Scientist: The starting design is an 82-residue minibinder against a Rep_fac_C domain-containing protein from Strongyloidea.

The target sequence is: MKRIELQVNYDDEGLNALLFTAQGDMRQALNNLQCTVTAYNYVSSENVLKVCDEPHPQLMANMLTLCAQQNVKEAAQIIHDFYRMGYSPEDIISNMFRVSKTVSLPEYVKMEFMKEIGLCHMRISEGLSSLLQLSGLVAKLCAVETK

The starting binder is: MSKAVLELLKIMRKLEKELKKSKVSSESDVIDFISEVWEEVNEFEIEIKNNDDDDSEIGKKVFEEYEEKFLEVILELIENVD

Structure prediction before any mutation:
Amino acid sequence: MKRIELQVNYDDEGLNALLFTAQGDMRQALNNLQCTVTAYNYVSSENVLKVCDEPHPQLMANMLTLCAQQNVKEAAQIIHDFYRMGYSPEDIISNMFRVSKTVSLPEYVKMEFMKEIGLCHMRISEGLSSLLQLSGLVAKLCAVETK
Amino acid sequence: MSKAVLELLKIMRKLEKELKKSKVSSESDVIDFISEVWEEVNEFEIEIKNNDDDDSEIGKKVFEEYEEKFLEVILELIENVD
């Protein structure tokens, strides 16, 4: 494999997206980089997420922030929009868990969100109804006491 | 009538009763209600998935028929928030 770091066009958000999608696996990060360069010849967050078929992390962070504000309507809309875009429930819940670890919310809120998201992920992995799990999860996250 | 079917119908009746209220519900009231019902649905689904008896198999089939209805009611309750 040729070394092409000098010829690879990227920005900081693209690099962050590679780290996000790789989930700590350097081999996966290099594979995703290669796929992104091959497909788009530029490593932006959008291009990486398209190659990796990932919901946009900032939009997911917005959803979690809305839950903390008890805005169940707009939070539910974002989740259903991801579903309508064709993301599987597994993709949605996995993305949500990873975003919940870094979202700008108080630590006790993030800990409660991660607990509920993890339980929901486990239920979806066990074959429970994925659409009901996601819809109810939004209400459950909104129910987390922010004070 | 199947025990699983009776449990499912009780949950659906709670949803229908809440939906038929003439009063506009606050965000907090809708959030609390959906959270409580969602926990009941989760417990039901876990029970029928983890058991292999005939009653649980009936429950799985009936739940598949009601799943879309549960979702529609939950979404309508969210839409009806003041």

How does it sit?

Colleague: The structures and binding changes here are all computed, and none is measured. The binder's second helix lies along the target stretch from Arg123 to Ala143. Its third helix runs from the target's Ser129 and Leu132 to a patch around Val72, Lys73 and Ala76. Each mutant is compared with the reference, the best design so far.

Scientist: In the binder's third helix, Glu67 hydrogen-bonds to the target's Ser129 and rests against Leu132. Does E67K favour binding or disfavour it?

Colleague: Neither, the prediction suggests, so the reference stays. Lys67 only grazes Ser129, and binder Phe63 loses contact with Leu132. Binder Glu45 gains a hydrogen bond to Ser129, which may compensate.

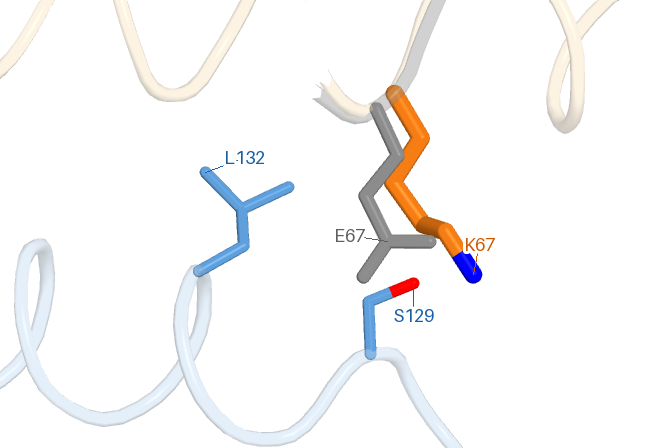
E67K near target Ser129 and Leu132, with the old side chain in gray, the new one in orange and target residues in blue. Each close-up shows one of several predicted models, with close polar atoms joined by dashes; a bond that most other predictions lack is treated as absent in the text.

Scientist: Glu45, in the second helix, lies against target Leu128 and Ser129 and hydrogen-bonds to the latter's backbone. I need a binder at least as good as the reference. Does E45K clear that bar?

Colleague: No, it is predicted to fall short, and it has no reliable docked position. Lysine cannot accept a hydrogen bond as glutamate does, which may cost a hold on that target loop.

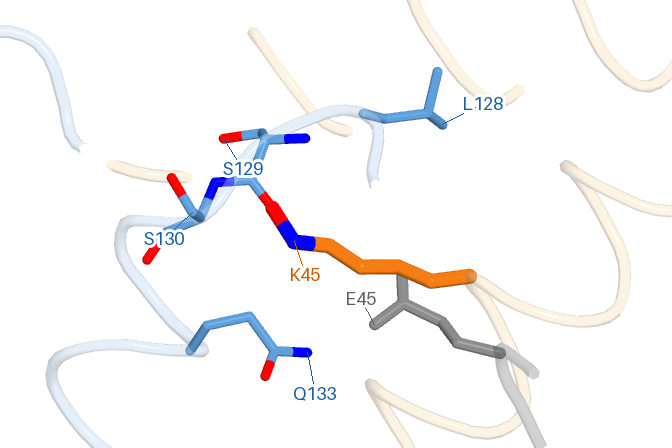
E45K beside target Leu128, Ser129, Ser130 and Gln133.

Scientist: Back at Glu67, against target Ser129 and Leu132, does E67M strengthen or weaken the complex?

Colleague: It weakens it in the prediction, leaving the binder's placement uncertain. Methionine keeps the length but lacks a charged tip, which this site may prefer.

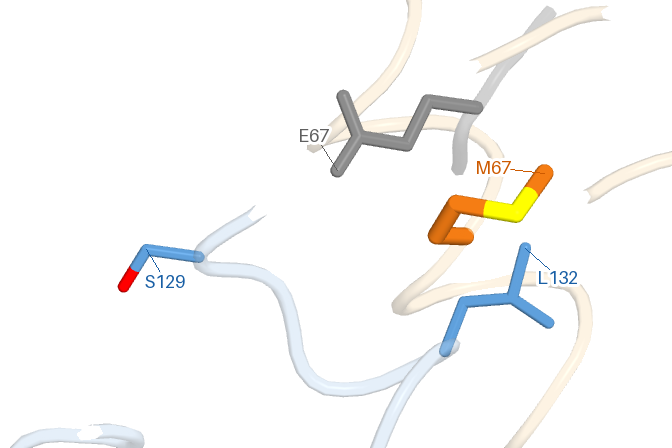
E67M with target Ser129 and Leu132.

Scientist: How would you characterise the impact of E67I, replacing that same partner of Ser129?

Colleague: The modelled bound state is destabilised, again without a trustworthy pose. Since lysine is tolerated and both hydrophobic replacements are not, I infer that polarity matters here more than the sign of the charge.

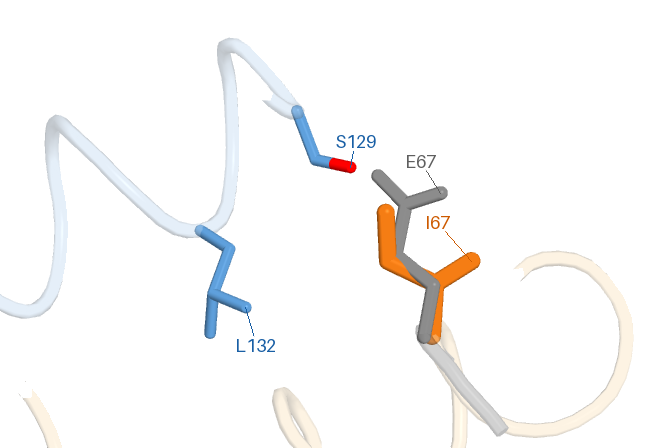
E67I with target Ser129 and Leu132.

Scientist: Glu39, in the second helix, forms a salt bridge with target Lys140. Would E39D bind weaker than the reference, or stronger?

Colleague: Weaker is the expectation, and no dependable pose emerges. Aspartate keeps the charge but is a carbon shorter, so it may reach Lys140 poorly.

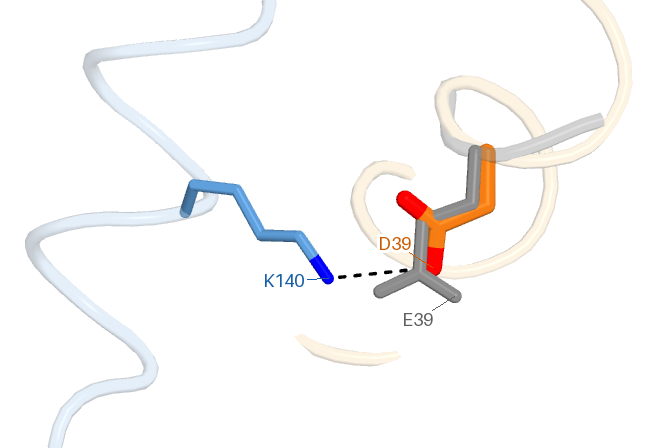
E39D opposite target Lys140.

Scientist: Ser35, a turn earlier, just brushes target Ala139, Lys140 and Ala143. Does S35V favour binding or disfavour it?

Colleague: It greatly favours predicted binding, and this mutant becomes the reference. Val35 settles against Ala139 and Lys140, although binder Phe63 loses contact with Leu132. Valine's methyl groups probably fill an underused space between the alanine and the lysine's hydrocarbon stem.

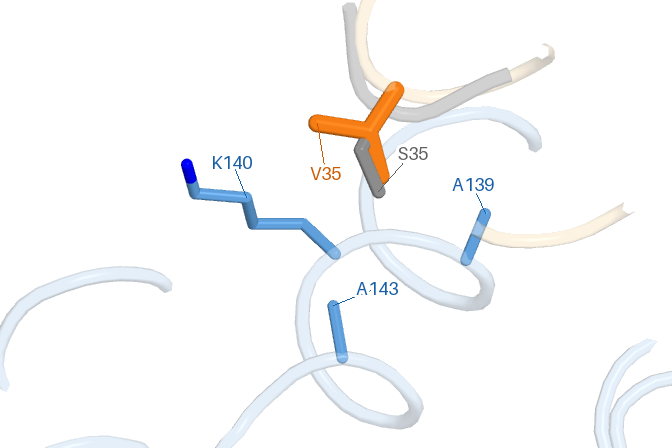
S35V facing target Ala139, Lys140 and Ala143.

Scientist: Trp38, also in the second helix, touches target Arg123, Gln133, Gly136, Leu137 and Lys140, and hydrogen-bonds to the Leu132 backbone. Does W38Q at least match the new reference?

Colleague: No, its computed binding is poorer. Gln38 touches only Gly136. Binder Asn42 loses Arg123, while Phe63 gains Ser129 and Leu132. Glycine has no side chain, so it likely leaves a hollow that a broad indole ring covers better than glutamine.

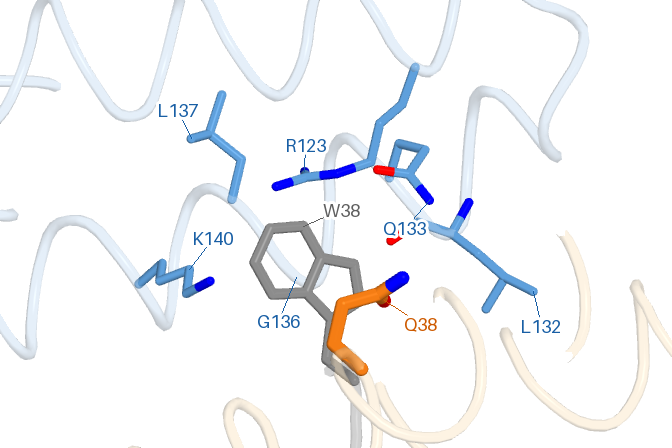
W38Q among target Arg123, Leu132, Gln133, Gly136, Leu137 and Lys140.

Scientist: Ile78, late in the third helix, sits against target Val72, Lys73 and Ala76. Does I78L strengthen or weaken the complex?

Colleague: It is predicted to weaken it severely. Leu78 keeps only Val72. The two residues are the same size but branch at different carbons, so this patch seems sensitive to shape.

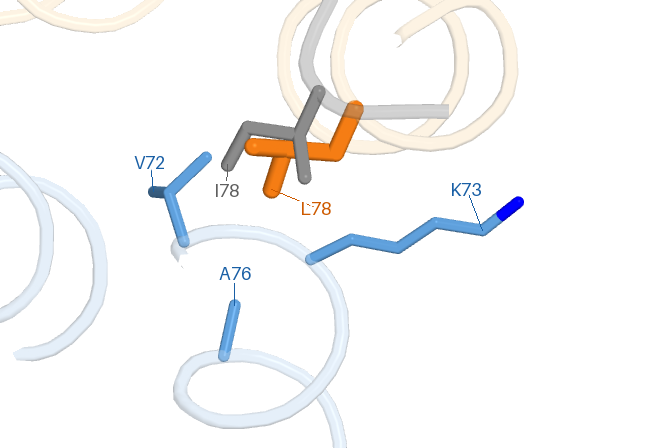
I78L against target Val72, Lys73 and Ala76.

Scientist: Phe70, in the third helix, rests on target Leu132. What does F70M do to the bound state?

Colleague: It stabilises it in the model, so F70M joins S35V in the reference. Met70 still touches Leu132, now along with binder Phe63 and Leu71. Phe63 also meets Ser129, while Asn42 loses Arg123. A flexible methionine may let its neighbours close around Leu132 better than a rigid ring does.

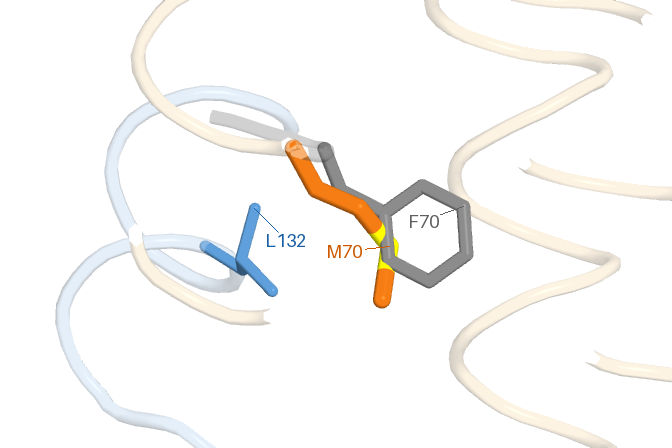
F70M next to target Leu132.

Scientist: Take Phe63 itself, in the third helix against target Ser129 and Leu132. Would F63H bind weaker or stronger?

Colleague: Much weaker, by prediction. His63 makes no lasting target contact, and binder Glu45 and Glu67 lose their hydrogen bonds to Ser129, though Trp38 and Asn42 pick up Arg123. The smaller, more polar ring probably covers Leu132 poorly, loosening this end of the interface.

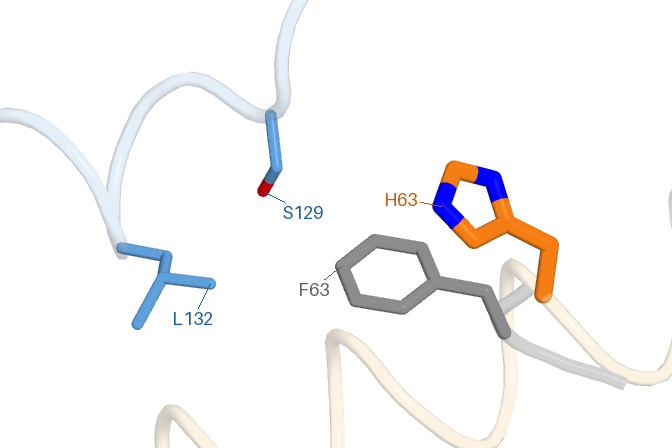
F63H near target Ser129 and Leu132.

Scientist: Returning to Glu39 and its salt bridge with target Lys140, does E39K favour binding or disfavour it?

Colleague: It disfavours it in the calculation. Lys39 finds no stable partner and puts a positive charge near another. Together with E39D, that suggests the site needs both negative charge and reach.

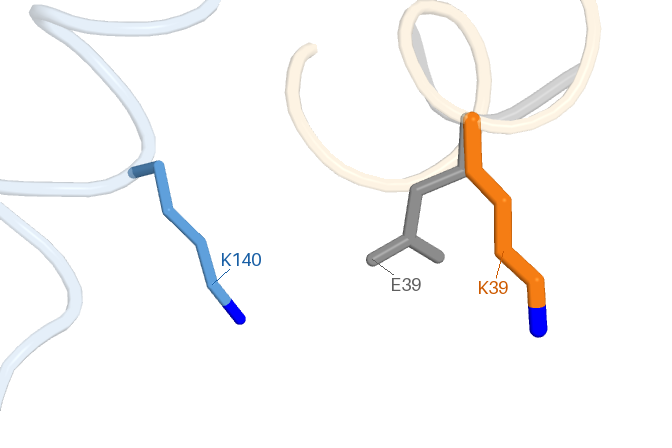
E39K opposite target Lys140.

Scientist: The binder's Glu72, in the third helix, has no persistent contact with the target. Is E72D at least as good as the reference?

Colleague: Yes, it roughly matches it in predicted binding, and the reference is unchanged. Asp72 also stays clear of the target, which may be why shortening the side chain matters little.

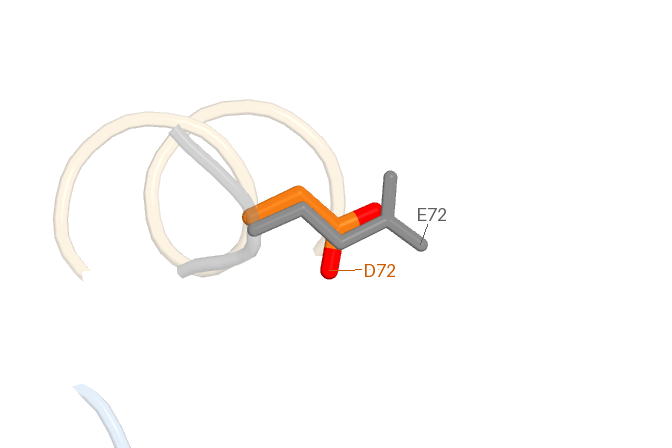
E72D, with no target residue close enough to be drawn.

Scientist: Ile74, in the same helix, lightly touches target Leu132 and Ser135. Does I74Y strengthen or weaken the complex?

Colleague: It sharply weakens the modelled complex, and no convincing pose remains. Tyrosine may be too bulky for the space between the proteins, so a light contact need not mean spare room.

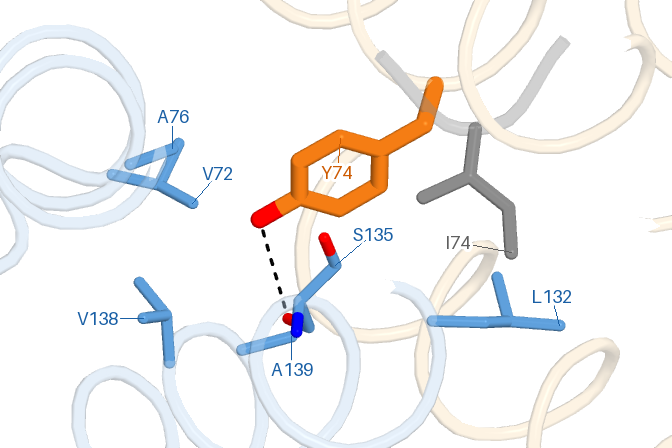
I74Y among target Val72, Ala76, Leu132, Ser135, Val138 and Ala139.

Scientist: Tyr66, also in the third helix, makes no sustained target contact. How would you characterise the impact of Y66F?

Colleague: The bound state is predicted to be heavily destabilised, and the docking becomes uncertain. Target contacts don't explain this. The lost hydroxyl might support the binder's own fold, but that is a guess.

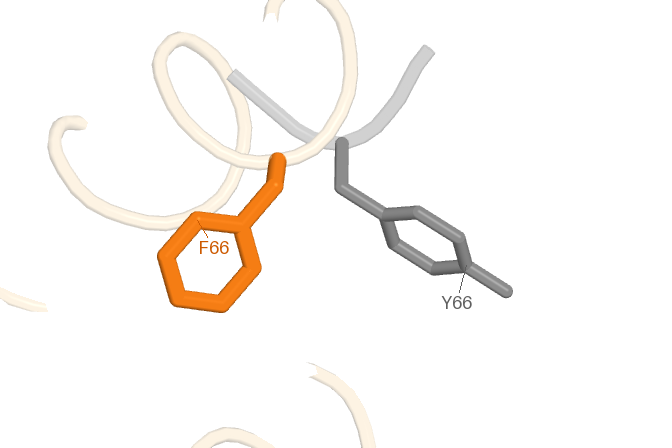
Y66F laid onto the earlier design's pose, with no target residue close enough to be drawn.

Scientist: Glu45 still lies on target Leu128 and hydrogen-bonds to the Ser129 backbone. Would E45G bind weaker or stronger?

Colleague: Weaker, the model says. Gly45 scarcely reaches Leu128, binder Phe63 leaves Ser129 and Leu132, and Glu67 loses its hydrogen bond. Binder Trp38, Asn42 and Ile46 meet Arg123 instead. As with lysine, losing the carboxylate probably loosens the hold on the loop, and glycine may also unsettle the helix.

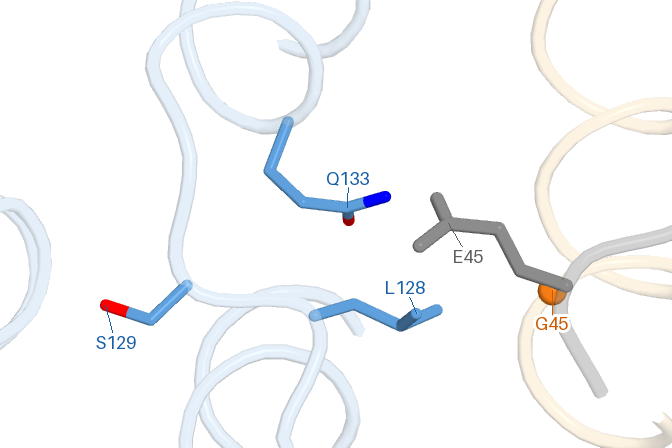
E45G beside target Leu128, Ser129 and Gln133.

Scientist: At Ile78 again, against target Val72, Lys73 and Ala76, does I78V favour binding or disfavour it?

Colleague: It disfavours predicted binding. Val78 keeps Val72 and Lys73 but misses Ala76. Valine shares isoleucine's branching and leucine its size, yet the patch appears to want both.

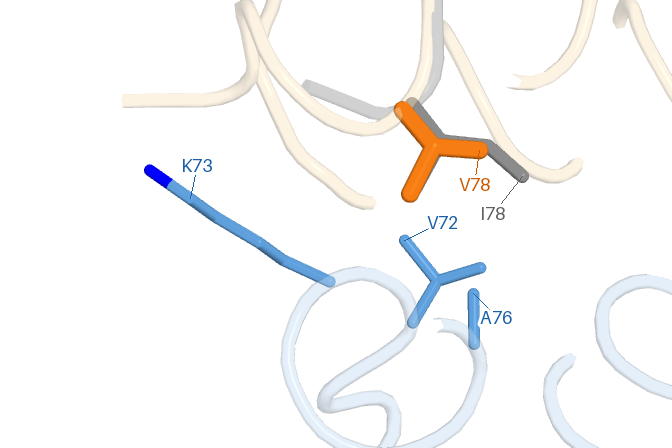
I78V against target Val72, Lys73 and Ala76.

Scientist: With Met70 in place, Trp38 hydrogen-bonds to the target's Leu132 backbone and covers Gln133, Gly136, Leu137 and Lys140. Does W38Q clear the bar in this background?

Colleague: No, it is computed to fall far short. Gln38 touches just Leu132 and Gly136, without the hydrogen bond. Losses in both backgrounds suggest that tryptophan is a central anchor.

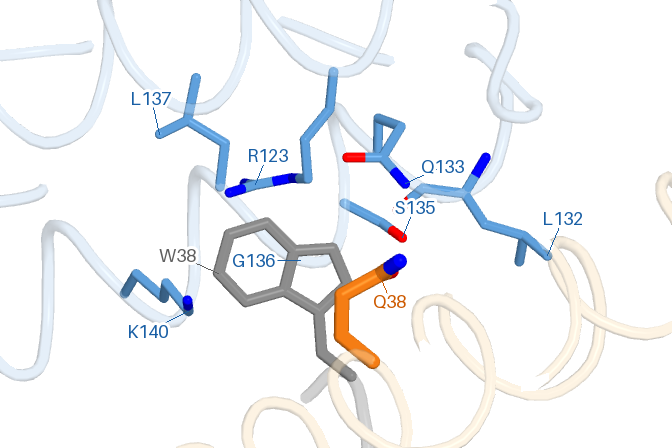
W38Q among target Arg123, Leu132, Gln133, Ser135, Gly136, Leu137 and Lys140.

Scientist: Asn42, a turn further along, hydrogen-bonds to target Gln133. Does N42S strengthen or weaken the complex?

Colleague: It weakens it in the prediction, even though Ser42 keeps that bond. Binder Trp38 now hydrogen-bonds to Gln133 instead of the Leu132 backbone and loses Leu137. Asparagine may help keep the tryptophan seated.

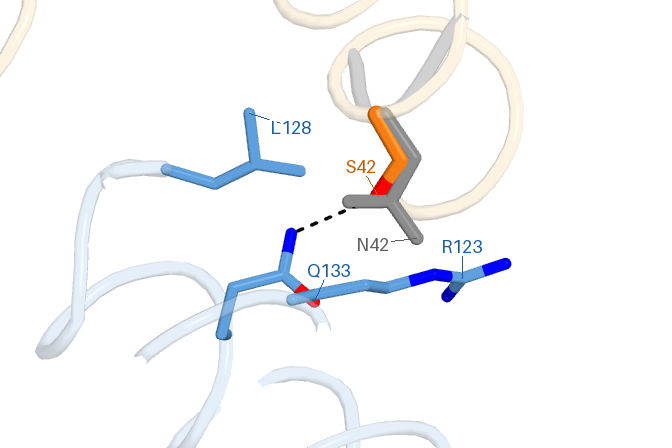
N42S near target Arg123, Leu128 and Gln133.

Scientist: Val81, in the binder's tail, skims target Val72 and Lys73. What does V81R do to the bound state?

Colleague: It is expected to destabilise it. Arg81 only brushes Asn71, Val72 and Lys73. Binder Glu27 gains contact and a hydrogen bond with Val72, and Leu75 meets His80, but Glu79 loses its backbone hydrogen bond to Lys73. A positive charge beside that lysine may be the cost.

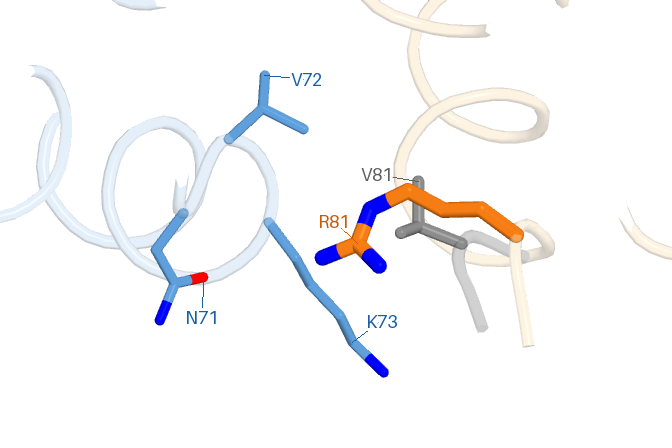
V81R near target Asn71, Val72 and Lys73.

Scientist: Which design is best overall?

Colleague: The one carrying S35V and F70M. Its predicted binding is far better than the starting design's, and its interface is modelled with confidence.

Its sequence is: MSKAVLELLKIMRKLEKELKKSKVSSESDVIDFIVEVWEEVNEFEIEIKNNDDDDSEIGKKVFEEYEEKMLEVILELIENVD

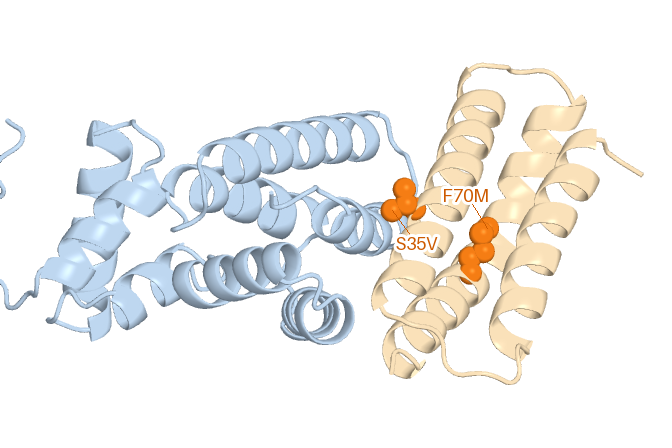
The final complex, with the target in pale blue, the binder in pale orange and the side chains that differ from the start as orange spheres.

Scientist: So what does this target want from a binder?

Colleague: The predictions favour closely fitted hydrophobic side chains with polar partners at the edges. On the binder's second helix, that means Trp38 over target Gly136 and the small, nonpolar Val35 against Ala139 and Lys140. Around them, Glu39 reaches Lys140, Asn42 pairs with Gln133, and Glu45 holds the Ser129 backbone.

On the third helix, they favour Phe63, a flexible Met70 and Leu71 around target Leu132, a long charged residue at 67, and isoleucine at 78 against Val72, Lys73 and Ala76.

They argue against smaller, more polar replacements at binder positions 38 and 63, shorter side chains at 39, 42, 45 and 78, and leucine at 78. They also disfavour positive charge at 39, 45 or 81, hydrophobic residues at 67 and a bulky ring at 74. Tyr66 is best kept too, although it has no lasting contact with the target.